The target is an Ig-like domain-containing protein from Eubacteriales.

Target sequence, possibly a single domain of the protein: MTITLASGKKQVISVTVQKTTVRTTKITGLKSSVTVARNKKLTLKPVISPITSQEKVTYSSSNKKIATVSSSGVITGKKKGTAYITVKSGKIRKKVKVVVMS

Starting nanobody (VHH), numbered sequentially rather than by an antibody scheme: EVQLVESGGGLVQPGGSLRLSCAASGFTFSSYIMGWFRQAPGQEREFVAAIDGLTNRIDYSDSAEGRFTISRDNAKNTVYLQMNSLKPEDTGVYFCARVDRYSGGRRKLVWGQGTQVTVSS

This is the structural model for those sequences.
Amino acid sequence: MTITLASGKKQVISVTVQKTTVRTTKITGLKSSVTVARNKKLTLKPVISPITSQEKVTYSSSNKKIATVSSSGVITGKKKGTAYITVKSGKIRKKVKVVVMS
Amino acid sequence: EVQLVESGGGLVQPGGSLRLSCAASGFTFSSYIMGWFRQAPGQEREFVAAIDGLTNRIDYSDSAEGRFTISRDNAKNTVYLQMNSLKPEDTGVYFCARVDRYSGGRRKLVWGQGTQVTVSS
């Protein structure tokens, strides 16, 4: 950070922000593949390490026409086929293959 | 009001041991995750160990695993950190933390005041 003194002289100040951010190092508790029937639900239960992590868990679907996922990790089967749900926490990502049956 | 009061810090030689305590009040202790963190001068506060009161799951940092043991006594509302085989790099202020439950993708930590641990010849 650069500040300007009343004399007009510039001074570089090194500012160290002292904060605690406990980051996710691992996601477990997920199968590589799951099956859900059309119009049925399945809740993912990822296990985040360390248990003190402050990084959100988010979910996304590769194809919402085949399978959707809520912000709480609830998968809904929509159409027969295959989609992938990505479970993310910080920089850690895991994919779960979802096979939707008729 | 939530209070976390750490004790048990001190000066110890390399290879020595210390047992830290954190007395908690103002909340339902048995249902929370409790953790230990440490901060060396000029460094960010870093995770050391945590224990979940509901599931009894325990996590350690890489530097703590094998040397430190976290435990809790719900009757005394106290969390402990047994530190063995101490090294100079373990020097710092050790903080107790209450870790709020994961809700809506966010956690919050409530901190104690800290206790100094110095490992020196």

All structures and binding effects described here are computed predictions, not measurements.

Trial 1 makes the swaps R101G/G104D in CDR3 of the starting nanobody, the initial template. Predicted binding is essentially unchanged. The loop loses a positive charge and gains a negative one, but neither design has a reliable placement on the target, so contacts cannot be compared. The swaps are not kept.

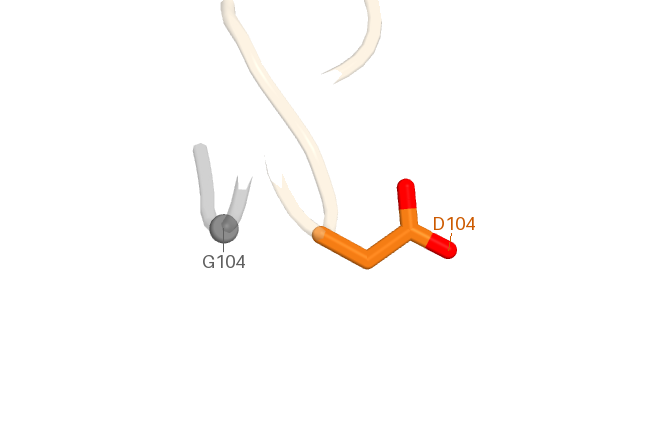
G104D, with no target residue near enough to draw; close-ups show the old side chain in gray, the new one in orange and target residues in blue. Throughout, dashed lines are the polar contacts of just the one model drawn; the text counts only contacts that most of the models share.

Trial 2 tries R107L/L109H, also in CDR3. The variant underperforms in silico. A charged side chain becomes hydrophobic and a hydrophobic one becomes more polar, but with both poses uncertain, no contact explains the decline.

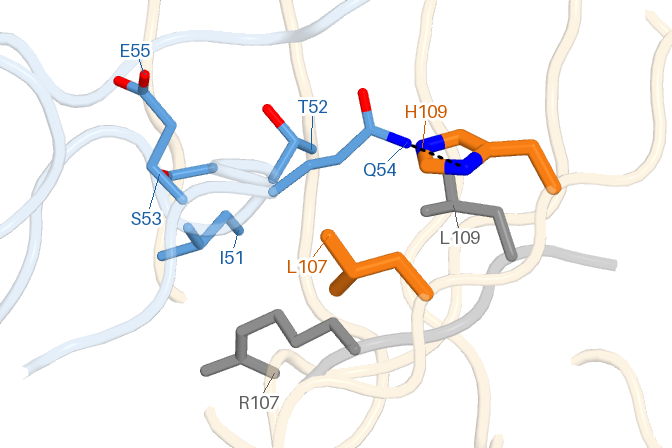
R107L/L109H with target residues I51, T52, S53, Q54 and E55.

Trial 3 introduces V99I/G105L, and predicted binding is reduced. Both swaps add hydrophobic bulk to CDR3, and one removes a flexible glycine. The binder still has no well-defined position, so the cause remains open.

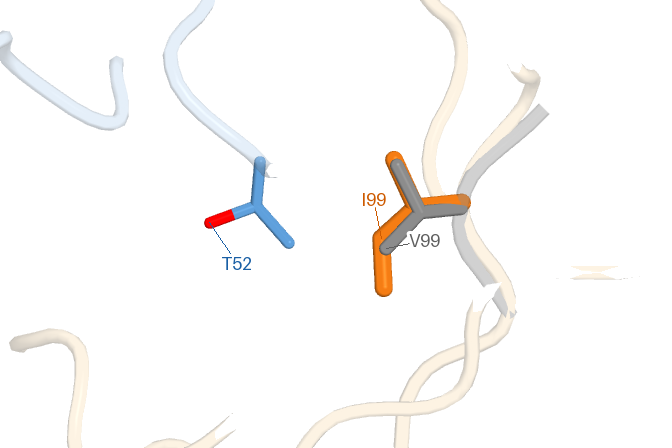
V99I beside target T52, with the old binder laid onto the new pose.

Trial 4 is the single CDR3 swap R107K. This design is expected to be a stronger binder. A credible pose now appears, in which K107 hydrogen-bonds to the backbone of target S53 and uses its own backbone to bond with target Q54. Lysine keeps the positive charge, so the difference probably lies in shape: its compact ammonium tip may suit this target loop better than arginine's broad guanidinium group. The R107K design becomes the template.

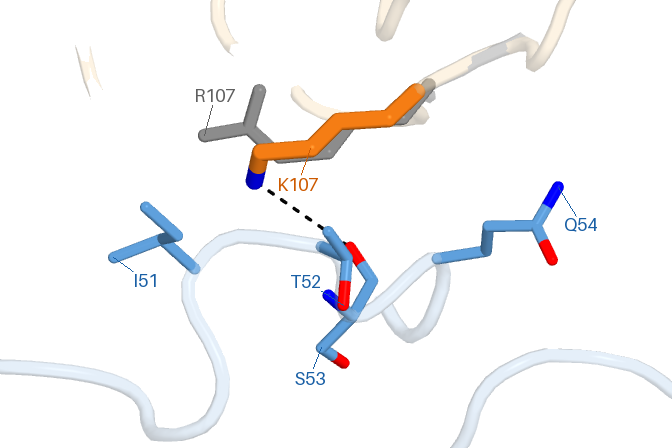
R107K with target I51, T52, S53 and Q54, the old binder laid onto the new pose.

Trial 5 combines R57I/K107T, which the calculation disfavors. In the template, R57 of CDR2 hydrogen-bonds to target S49 and the backbone of target I48, both in a strand, and lies against target I51. Isoleucine cannot make those side-chain bonds, and threonine has much less reach than lysine. The variant cannot be placed reliably, and either swap could be responsible.

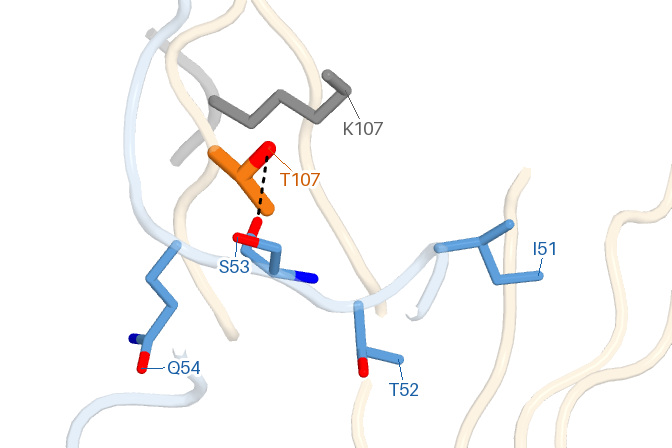
K107T alongside target I51, T52, S53 and Q54.

Trial 6, F29V/K107A, is expected to give a weaker binder. F29 in CDR1 has no persistent contact with the target, while alanine at 107 removes the amine that can bond to target backbone. The pose becomes uncertain. Loss of the lysine is the more obvious suspect, although F29V could also alter how CDR1 folds.

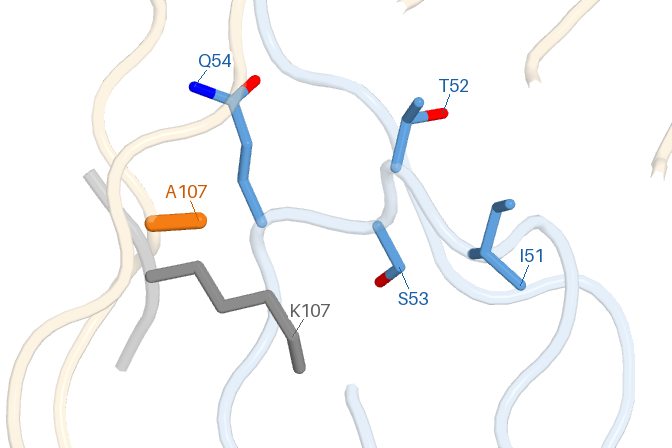
K107A alongside target I51, T52, S53 and Q54.

Trial 7 makes K107N/L109K. Predicted binding is sharply reduced. The template's L109 rests against target Q54, so this pair puts a charge at a packing position while also shortening residue 107. No dependable pose remains, and the two effects cannot be separated.

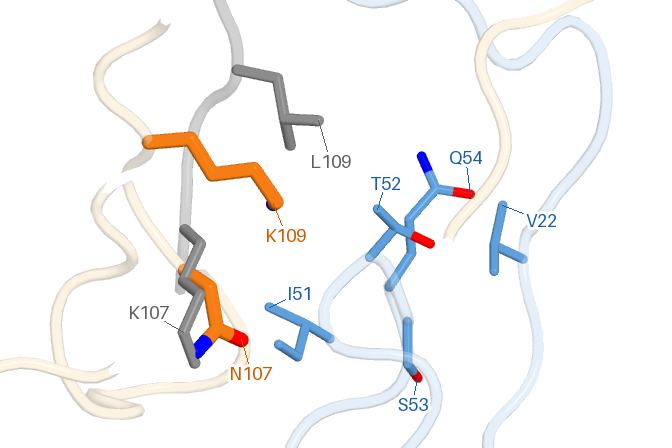
K107N/L109K with target V22, I51, T52, S53 and Q54.

Trial 8 changes CDR2 with D52R/D59S and underperforms badly in silico. Binder D52 only grazes target I51, whereas D59 sits against target P50 and hydrogen-bonds to the backbone of target I51. Serine may be too short to keep that bond, or arginine may crowd the site, but the variant's placement is too uncertain to tell.

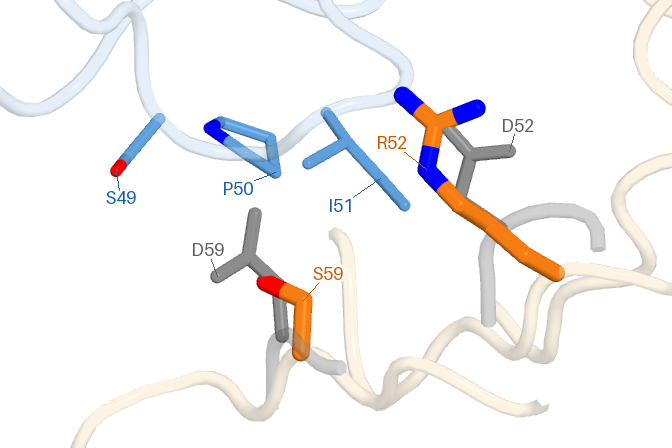
D52R/D59S with target S49, P50 and I51.

Trial 9 places two aromatic residues in CDR3, K108Y/L109F. It outperforms the template in silico by a wide margin. Where L109 met only target Q54, F109 lies against target V22, T52 and Q54. K108 had no lasting contact, and Y108 merely brushes target Q54. The pose also moves: framework F47 gains target V22, while binder F37 and V99 lose target T52 and binder E44 loses target T20. The larger ring plausibly covers the nonpolar parts of this patch better than leucine does, though neither swap is tested alone. Both join R107K in the template.

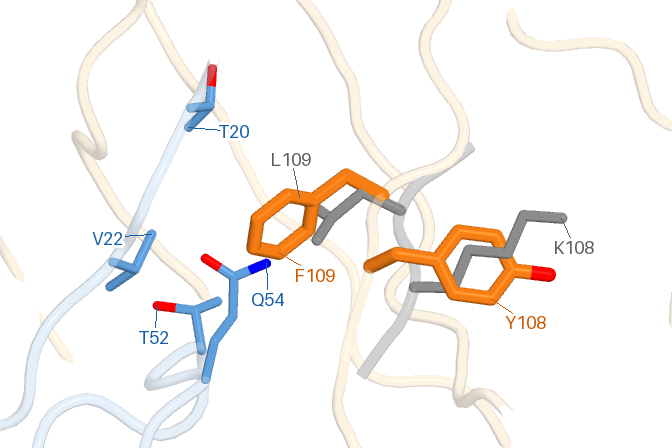
K108Y/L109F with target T20, V22, T52 and Q54, the old binder laid onto the new pose.

Trial 10 tests D59G/F109Y, and the calculation strongly disfavors it. Glycine removes the side chain that rests on target P50 and I51 and bonds to the latter's backbone. Tyrosine adds a hydroxyl to the ring nestled against target V22, T52 and Q54. Either could account for the loss of a well-defined pose.

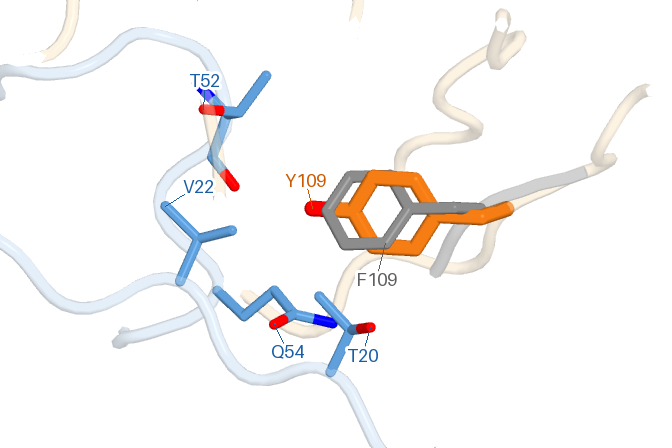
F109Y with target T20, V22, T52 and Q54, the variant laid onto the template's pose.

Trial 11, D52R/F109T, is expected to be a much weaker binder. Threonine is too small to cover the surface that F109 does, and arginine adds bulk and reverses the charge beside target I51. The pose is again unresolved. D52R has now appeared in two large predicted losses, but each time with another interface swap, so its own cost is unknown.

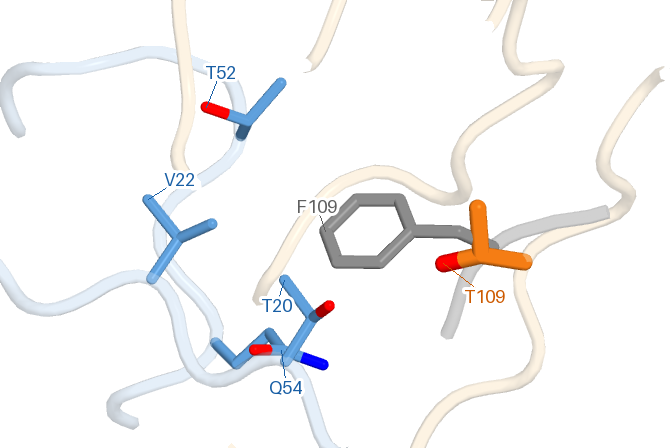
F109T with target T20, V22, T52 and Q54, the variant laid onto the template's pose.

Trial 12 makes S103R in CDR3. Predicted binding stays about the same. Neither serine nor arginine holds a consistent target contact, which probably explains why so large a change in size and charge is tolerated. The template keeps S103.

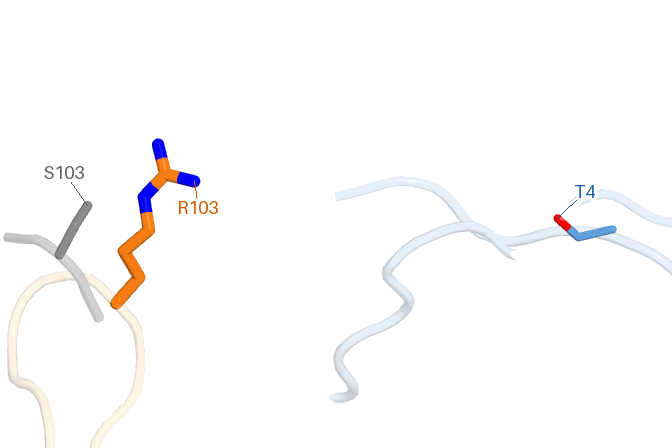
S103R with target T4.

Trial 13 applies I51V to the binder's CDR2, and the calculation has no real preference. Both side chains only skim the target's own I51, so removing one carbon appears to cost little. The swap is not carried forward.

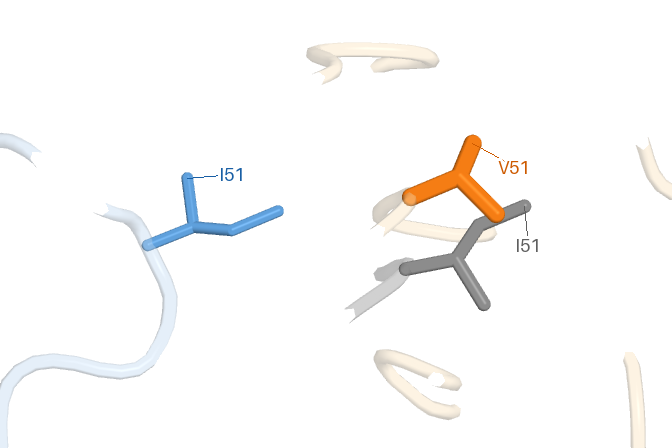
The binder swap I51V beside target I51.

Trial 14 takes F109Y alone. Predicted binding is greatly reduced. Tyrosine keeps the contact with target Q54, reaches target T20 and hydrogen-bonds to the backbone of target T52, while binder R57 picks up target V47. However, the ring no longer packs against target V22 and T52. The likely reading is that accommodating the hydroxyl displaces the ring, and the new bond does not repay the lost packing. This swap could by itself account for a drop like that in trial 10, leaving the effect of D59G unknown.

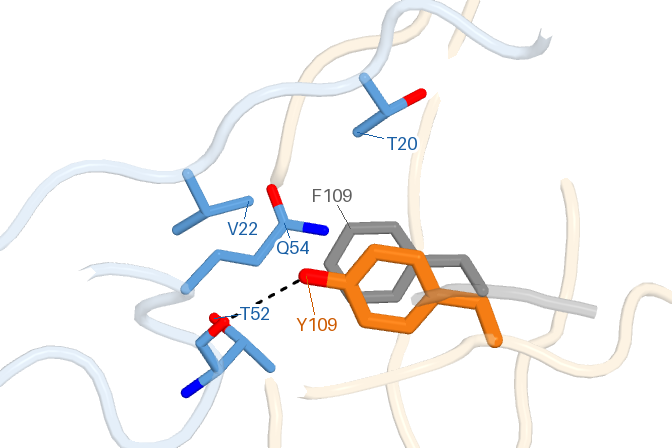
F109Y among target T20, V22, T52 and Q54.

Trial 15 introduces R106K/K107D, which underperforms in silico. In the current template, K107 bonds to the backbone of target I51 and S53 and lies along target T52 and Q54. D107 retains only the bond from its own backbone to target Q54, consistent with a carboxylate being unable to donate hydrogen bonds to carbonyls. K106 loses the faint contact that R106 had with target Q54. The binder repositions and its R101 takes over the bonds to target I51 and S53, apparently without fully compensating.

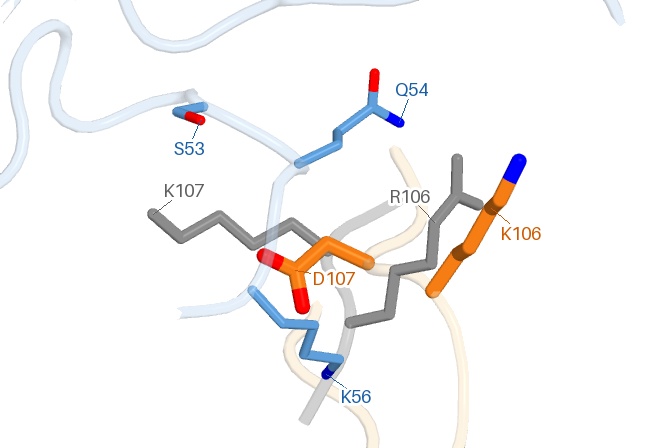
R106K/K107D with target S53, Q54 and K56, the old binder laid onto the new pose.

Trial 16 restores the starting residue with K107R and is strongly disfavored by the calculation. Of the lysine's contacts, arginine keeps only the bond to the backbone of target S53. The pose changes, and binder Y102 also bonds to that backbone. As in trial 4, positive charge alone seems insufficient at this position.

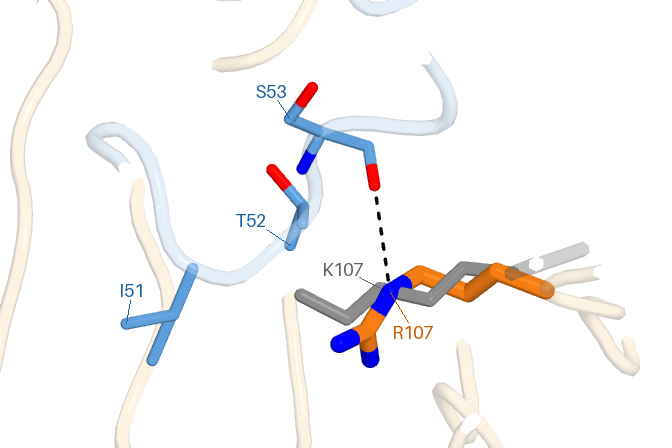
K107R with target I51, T52 and S53, the old binder laid onto the new pose.

Trial 17 pairs a CDR1 swap with a CDR3 swap, I33G/G104D. Predicted binding is improved. G33 gives up the contact that I33 made with target I51. D104, unlike the glycine it replaces, engages the target, lying against target K56 and forming a backbone-to-backbone hydrogen bond with target V57. In the framework, F37 regains target T52, and E44 meets target K19 and bonds to target T21. Meanwhile K107 loses its backbone bond to target Q54, and F109 loses target V22.

An aspartate next to a lysine is a reasonable electrostatic match, and the smaller residue 33 may let the binder settle differently. Neither swap can take sole credit, especially as G104D brought no predicted gain with a different partner and template in trial 1. Both enter the template.

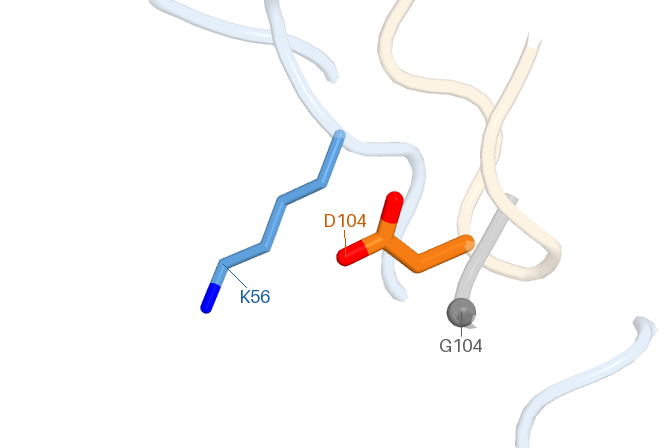
G104D beside target K56, with the old binder laid onto the new pose.

Trial 18 repeats K107R on this template. The variant is expected to be a weaker binder. Arginine reproduces the lysine's contacts here: a bond to the backbone of target I51, packing against target T52 and S53, and a main-chain bond with target S53. The only contact lost is between binder E44 and target T21, so the contacts at 107 do not explain the result. The penalty is smaller than in trial 16, but K107 stays.

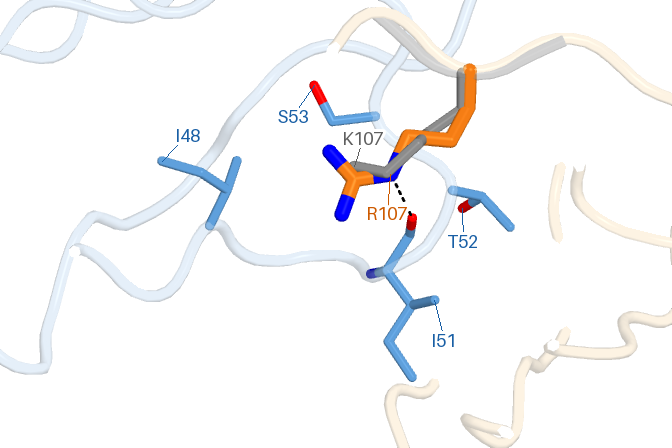
K107R with target I48, I51, T52 and S53.

Trial 19 puts two phenylalanines into CDR2, D52F/R57F. Predicted binding falls steeply. Binder R57 lies against target V47 and I51 and hydrogen-bonds to target I48 and S49. A phenyl ring could offer packing but not those bonds, and a second ring at 52 may crowd target I51. With no trustworthy pose for the variant, both explanations are tentative, and the template stands.

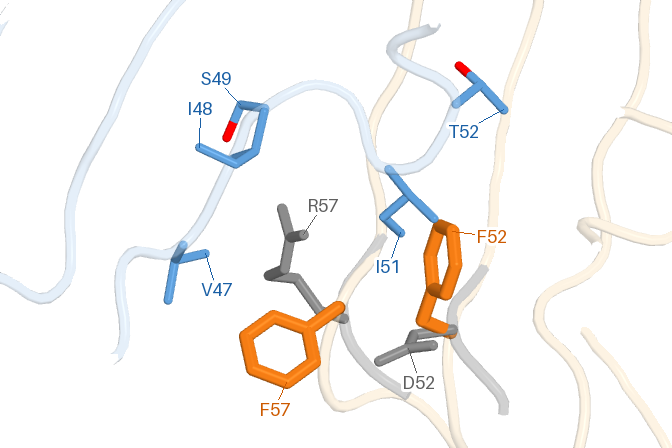
D52F/R57F with target V47, I48, S49, I51 and T52, the variant laid onto the template's pose.

The best design overall is that of trial 17, carrying I33G/G104D/R107K/K108Y/L109F. It is expected to be a much stronger binder than the starting nanobody, and its interface is predicted with confidence.

Final sequence: EVQLVESGGGLVQPGGSLRLSCAASGFTFSSYGMGWFRQAPGQEREFVAAIDGLTNRIDYSDSAEGRFTISRDNAKNTVYLQMNSLKPEDTGVYFCARVDRYSDGRKYFVWGQGTQVTVSS

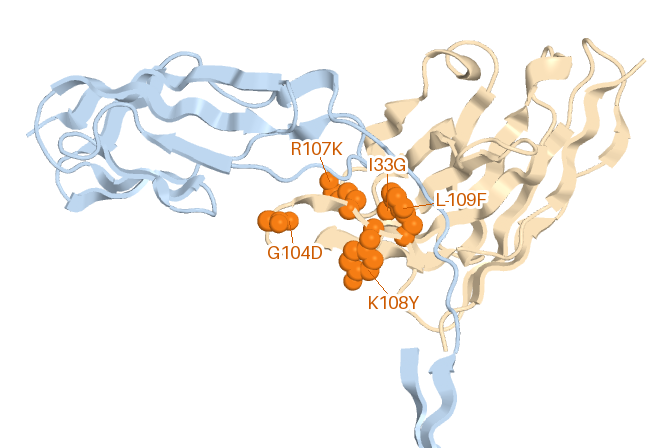
The whole final complex, with the target in pale blue, the binder in pale orange and the side chains that differ from the start as orange spheres.

The predictions favor a binder that grips the target loop from P50 to V57 through close packing and hydrogen bonds to its backbone. The clearest preferences, each supported by single swaps, are in CDR3. Position 107 favors lysine, even over arginine, along target I51 to S53. Position 109 favors phenylalanine over tyrosine against target T52 and Q54. Nearby, R106 lies along target Q54, E55 and K56, and D104, favored together with G33, extends the interface to target K56 and V57.

In CDR2, the modelled interface uses the long hydrogen-bond donor R57 at the target strand from V47 to S49, the acceptor D59 at target P50 and I51, and the small A50 against target I51. Keeping R57, D59 and the nearby binder D52 looks prudent, although they are changed only in paired swaps. The framework also contributes, though no trial varies it: aromatic F37 and F47 cover target V22 and T52, while polar Q39, E44 and R45 bond to target Q18, T21 and K19, respectively.

The calculations argue against arginine at binder position 107 and a ring hydroxyl at 109. Less directly, they disfavor short or acidic residues at 107, small polar or charged residues at 109, and bulky residues at 52. The swaps tried at binder positions 51 and 103, which have little or no target contact, leave predicted binding about where it was.